User: The target is mesenchymal stem cell protein DSCD75, from Moraxellaceae.

Target sequence: MVVAGSTIQYRKRIRAFEKVTLKTKIVGIDARWMYIEQSMWVKGKPCSSALLRTGVTEGGRVIDTSRVLTALGQSEWELPPTGYVAEWIVSDADRPWPPVA

Starting antibody Fv, each chain numbered sequentially: VH: QVQLVQSGAEVKKPGSSVKVSCKASGGSSGIYASSWVRQAPGQGLEWMGGIVPILAFTNYAQKFQGRVTITADESTSTAYMELSSLRSEDTAVYYCARTEGSSLDKPKGSGTALPIWGQGTTVTVSS VL: QSALTQPASVSASPGQSITISCTGTSSDVKLIKKISWYQQHPGKAPKLLIFDVSKRPSGVSHRFSGSKSGNTASLTISGLQAEDEADYYCASPGKNFGWVFGTGTKVTVL

Predicted starting complex, target first:
């Protein structure tokens, strides 16, 4: 399991010792990656939201999501990235490697 | 061949928490999804949430969001469900259930079902 | 809200056949593509009878069969026997590895 990229929005600070509820949802699946939204909530109000590009690894290699879904009995589940997820994928693909700086 | 054995019955007071365990034995190779399903007396089956360990992914039914935490310890082949802020309407039998294990190299998953169930854990919440 | 509706009860005499329906809402037709069926005797955990609409796991009697048509999946029990008296649930995988269970059907053998 790897996280190959992420972006996060911070809207509301979380004070020490507050009870944080994590909410997790798969918001996109393409040939290689599962995109997971993970948000933090306090007293029913959202405080932060992360979008994660995640992949399952075997022998050091990221494996196709179709194989992962088939192994989990979900081979007919289609969730192509749309909206802000699709836009992030496009913009993130243009980030230089090695980094410009 | 995989068997799920759950922890014993619990009697709890309102406002407290309960943590139910579900241990897999008899070989648990492969990739699977685990679910927790409860059944109040005389009622139907209600999905509470689940975990997919290889994805490090949990999901909860909206009704239980904020009160339920589902975890897995793969070193002991044990899953846990903790329900907090208990109320009398949480009195139920709690089941763990899981999909058939499958391989990534040669996926043999035969479909989407829950063939493997624990024996159930009765949780009684009384004042 | 539950998207899988079953009749509350069905009864028949030994040797007869019964059919239990499991109907999705018109907006949730995908729910019946991978329907599974479970039998539950009183005080016992549910037991898988049918998966992928019509397939039987090993050890399940050929008297149990599954089908679908339109927005409805069906479980048929032929040659009804006393031990078939139980509750029956359909189920389908939902989003994010969730599950949707049908409302349940009590089968009474007369």

Advisor: All structures and binding effects here are predicted by computation rather than measured.

User: What does light-chain F97Y, in CDR-L3, do?

Advisor: It is predicted to diminish binding sharply. Phe97 rests against target Ile26, Leu72, Gln74 and Trp77. Tyrosine keeps only the last two, and light-chain Asn96 loses its hydrogen bond to the target's Ile26 backbone. The added hydroxyl probably fits this largely nonpolar site poorly.

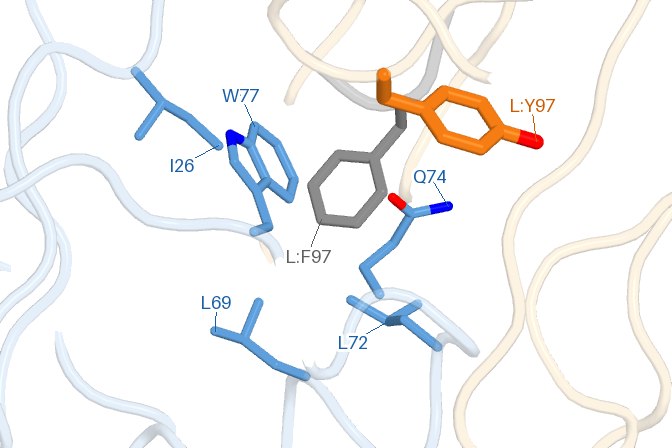
Light-chain F97Y, with the old side chain gray, the new one orange and target residues, including Ile26, Leu72 and Trp77, blue. In every panel, a dashed line is a polar contact in that particular model; the description keeps to bonds found in a majority of the models.

User: And heavy-chain L55H, in CDR-H2?

Advisor: This variant scores far below the current lead, still the starting design. Leu55 touches target Met34, whereas histidine cannot be placed reliably. A polar ring may be a poor partner for that greasy surface.

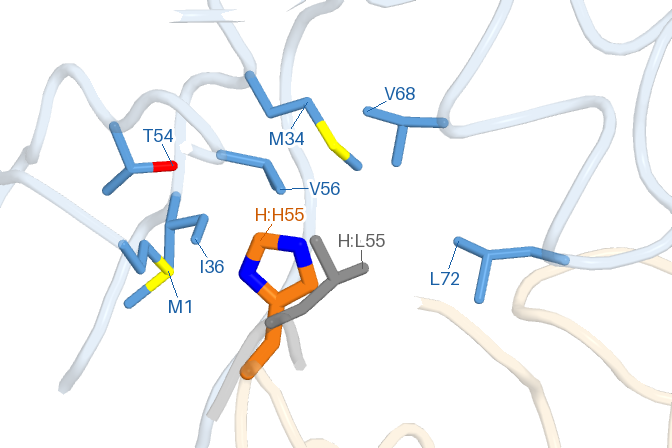
Heavy-chain L55H near target Met34, Ile36 and Val56.

User: What about heavy-chain L104F, in CDR-H3, with light-chain N96L?

Advisor: The pair scores below the current lead. Leu104 meets target Glu58, Ile63 and Val68 and makes a backbone hydrogen bond to Arg67. Phenylalanine reaches more residues but lacks that bond, while Leu96 trades the bond to target Ile26 for contact with Trp77. Extra packing may not repay the lost bonds, though neither edit is isolated.

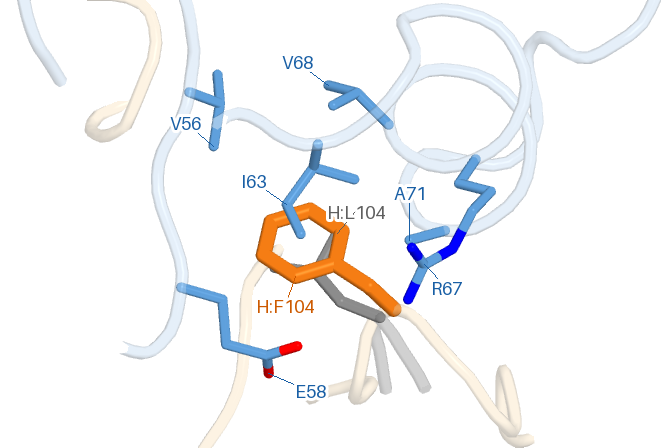
Heavy-chain L104F among target Ile63, Arg67 and Val68.

User: How does heavy-chain D105E, in CDR-H3, fare?

Advisor: Predicted binding is essentially unchanged, so Asp105 stays. It forms a salt bridge with target Arg67 but also lies near the negative Glu58. The longer glutamate only grazes both, so the lost attraction and eased repulsion may cancel.

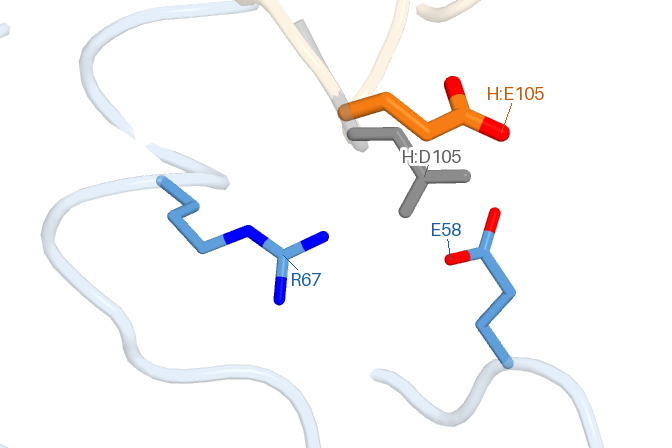
Heavy-chain D105E beside target Glu58 and Arg67.

User: What happens with heavy-chain L55F and L104M together?

Advisor: They are predicted to diminish binding. Phe55 extends from target Met34 to Met1, Ile36, Val56 and Val68. However, the flexible Met104 holds none of leucine's contacts steadily, and the heavy-chain Asp105 salt bridge disappears. Those losses may outweigh the gains; the effect of Phe55 alone is unknown.

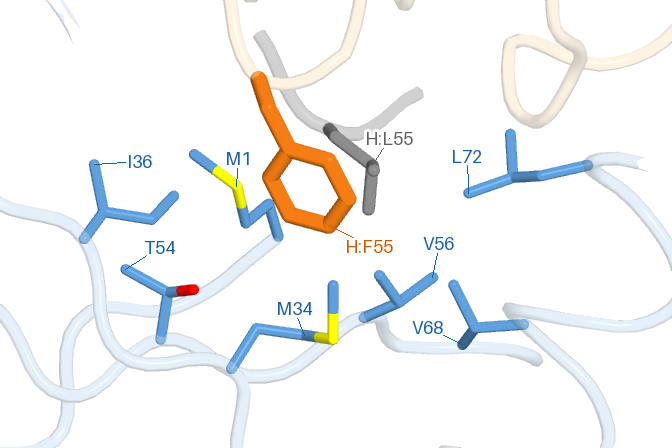
Heavy-chain L55F among target Met34, Ile36, Val56 and Val68.

User: And heavy-chain L104H alone?

Advisor: It scores below the current lead. Histidine gives up leucine's packing against target Ile63 and Val68, only brushing Glu58 and Arg67, and the antibody shifts on the target. This suggests the patch prefers a branched, nonpolar side chain.

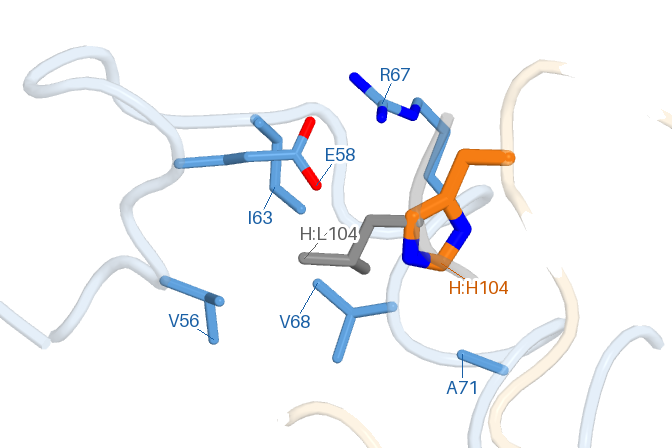
Heavy-chain L104H near target Glu58, Ile63, Arg67 and Val68.

User: What does heavy-chain G111A, in CDR-H3, do?

Advisor: It is predicted to boost binding, and this variant becomes the current lead. Gly111 skims target Gly73, and alanine adds only faint contact with Ala71 and Leu72. Nearby, heavy-chain Ser102 gains a hydrogen bond to the target's Ala71 backbone, and heavy-chain Leu104 now leans on target Arg67. Alanine is less flexible than glycine and may steady the loop.

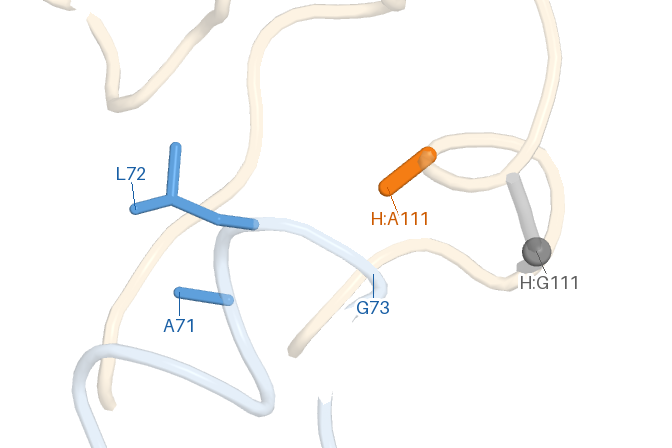
Heavy-chain G111A by target Ala71, Leu72 and Gly73, with the old binder overlaid on the new pose.

User: How about heavy-chain F57M, in CDR-H2, with heavy-chain L104W?

Advisor: That combination scores far below the current lead. Met57 keeps phenylalanine's contacts with target Thr24, Lys25 and Ile26 and adds Ile36. Trp104 exchanges all of leucine's partners for target Ala71, and the heavy chain loses its Ser102 hydrogen bond and Asp105 salt bridge. Tryptophan's bulk is a plausible cause, but Met57 may contribute.

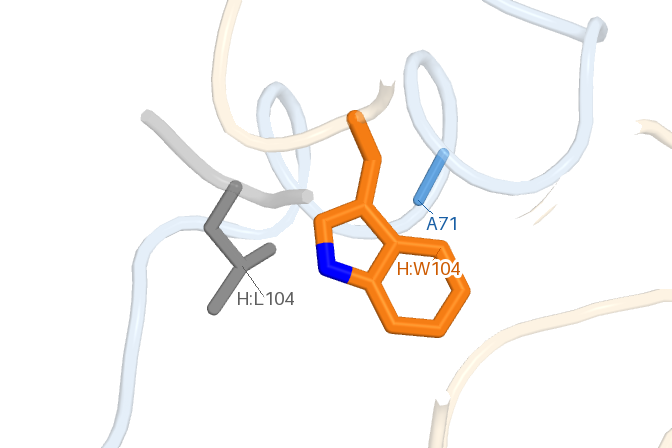
Heavy-chain L104W by target Ala71, with the old binder overlaid on the new pose.

User: What comes of light-chain K30G, in CDR-L1, with K95P, in CDR-L3?

Advisor: The variant scores above the current lead and replaces it, keeping heavy-chain G111A. Neither lysine has a lasting target contact, nor does Gly30. Pro95 lightly touches target Trp77, and light-chain Asn96 gains packing against target Ile26. Proline may stiffen CDR-L3 in a useful shape, but the credit belongs to the pair.

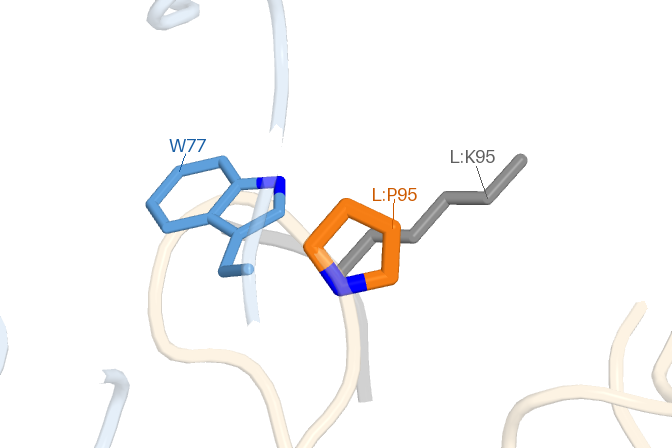
Light-chain K95P beside target Trp77.

User: And heavy-chain K108S, in CDR-H3?

Advisor: It scores about level with the current lead and is not kept. Neither lysine nor serine engages the target steadily, so this charge seems to matter little.

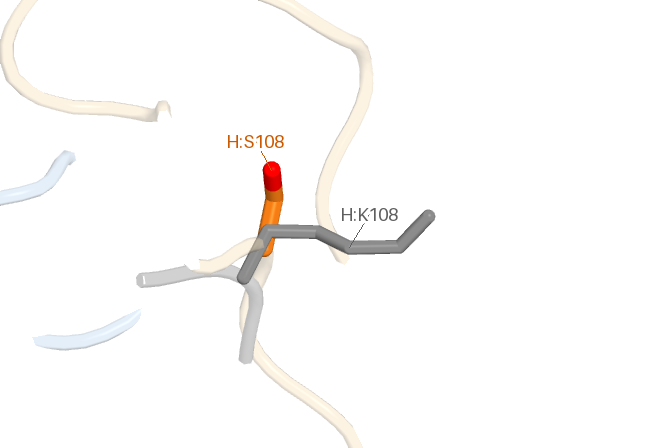
Heavy-chain K108S, with no target residue near enough to draw.

User: What about light-chain N96S with F97L?

Advisor: Together they are predicted to diminish binding greatly. Ser96 touches target Trp77 but loses asparagine's contacts with Lys25 and Ile26, including the backbone hydrogen bond. Of phenylalanine's partners, Leu97 retains only target Gln74. Both smaller side chains probably fall short of filling the site.

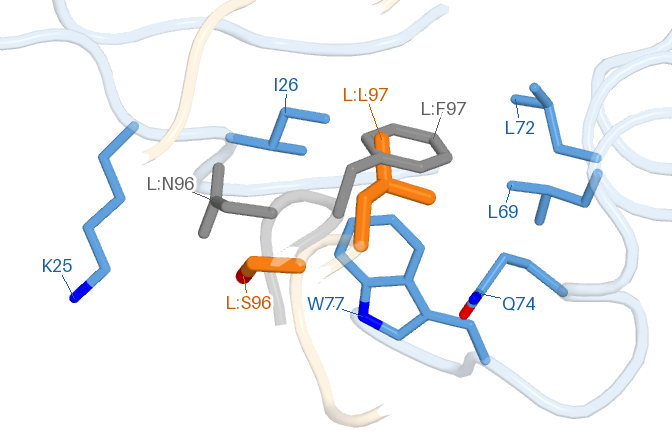
Light-chain N96S and F97L near target Lys25, Ile26, Gln74 and Trp77.

User: How does heavy-chain P115A, in CDR-H3, turn out?

Advisor: It is predicted to boost binding and joins the current lead. Neither proline nor alanine makes steady contact with the target here, so the contacts do not explain the gain.

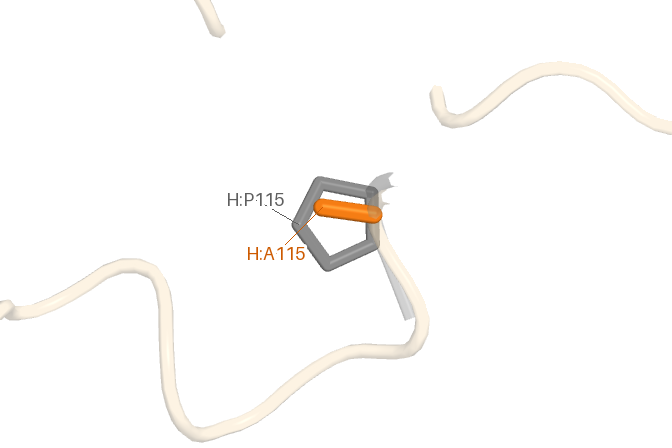
Heavy-chain P115A, with no target residue within drawing range.

User: What do heavy-chain D105L and light-chain F97I do together?

Advisor: They score far below the current lead. The uncharged Leu105 cannot keep the salt bridge to target Arg67, and Ile97 gives up the aromatic ring's packing, merely grazing target Gln74. A new salt bridge from light-chain Lys33 to target Glu76 apparently cannot compensate. Either edit could account for much of the drop.

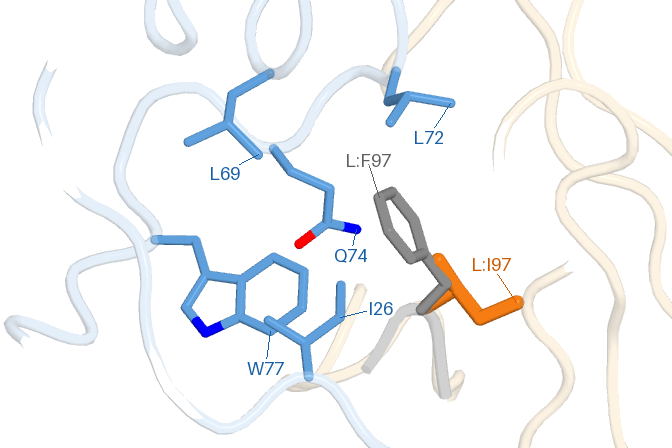
Light-chain F97I near target Ile26, Leu72, Gln74 and Trp77.

User: And light-chain F97R alone?

Advisor: Arginine is predicted to diminish binding steeply. It keeps target Gln74 and Trp77 but loses Ile26 and Leu72, and light-chain Pro95 and Asn96 lose packing too. Although light-chain Lys33 again pairs with target Glu76, a charged group seems ill suited to phenylalanine's nonpolar surroundings.

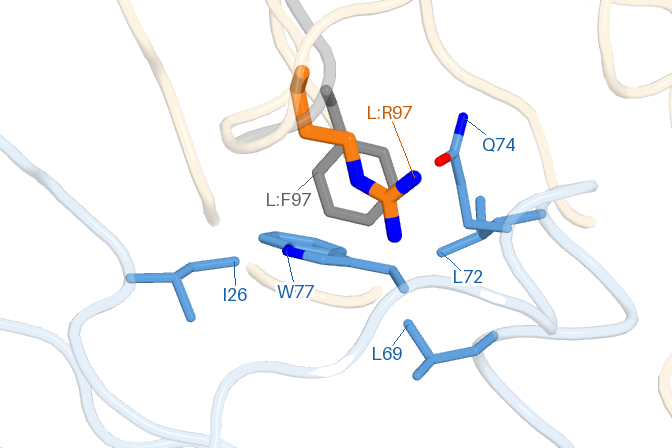
Light-chain F97R with target Ile26, Leu72, Gln74 and Trp77.

User: What about heavy-chain T58A, in CDR-H2?

Advisor: Predicted binding stays about the same, and Thr58 remains. Both residues just skim target Thr24, so threonine's hydroxyl probably adds little.

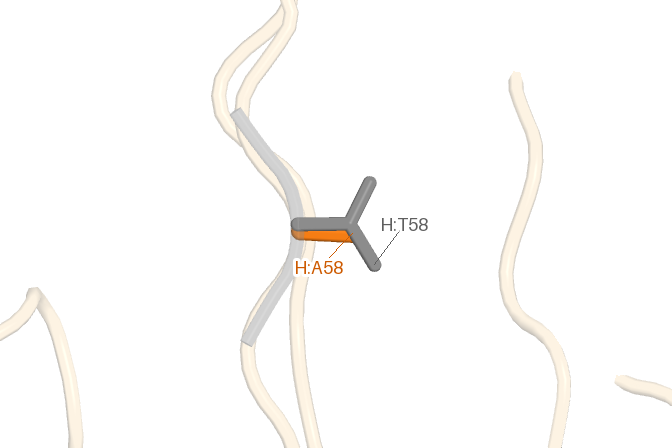
Heavy-chain T58A, with no target residue close enough to show.

User: Which design is best overall?

Advisor: The current lead, carrying heavy-chain G111A and P115A with light-chain K30G and K95P. It scores far above the start, and its interface is predicted with confidence.

Final sequence: VH: QVQLVQSGAEVKKPGSSVKVSCKASGGSSGIYASSWVRQAPGQGLEWMGGIVPILAFTNYAQKFQGRVTITADESTSTAYMELSSLRSEDTAVYYCARTEGSSLDKPKGSATALAIWGQGTTVTVSS VL: QSALTQPASVSASPGQSITISCTGTSSDVGLIKKISWYQQHPGKAPKLLIFDVSKRPSGVSHRFSGSKSGNTASLTISGLQAEDEADYYCASPGPNFGWVFGTGTKVTVL

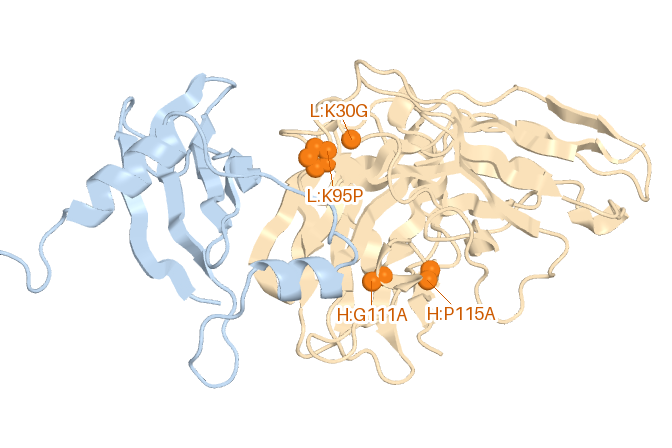
The final complex, with the target pale blue, the binder pale orange and side chains that differ from the start as orange spheres.

User: What does this target want from a binder?

Advisor: The predictions favor a plain aromatic ring at light-chain Phe97, against target Ile26, Leu72, Gln74 and Trp77, with light-chain Asn96 bonding to the target's Ile26 backbone. On the heavy chain, they favor leucines at 55, against target Met34 and Leu72, and at 104, against target Ile63, Arg67 and Val68. The best design also has heavy-chain Phe57 along the target strand from Thr24 to Ile26, Ser102 bonding to target Ala71, and an acidic Asp105 paired with target Arg67.

They disfavor polar or charged replacements for light-chain Phe97 and histidine at either heavy-chain leucine. Smaller aliphatic residues at light-chain 97 and bulky rings at heavy-chain 104 also look unfavorable, though these appear only in paired edits. The predicted gains come from keeping the main contact residues and placing small or conformation-limiting residues at certain loop positions that scarcely touch the target.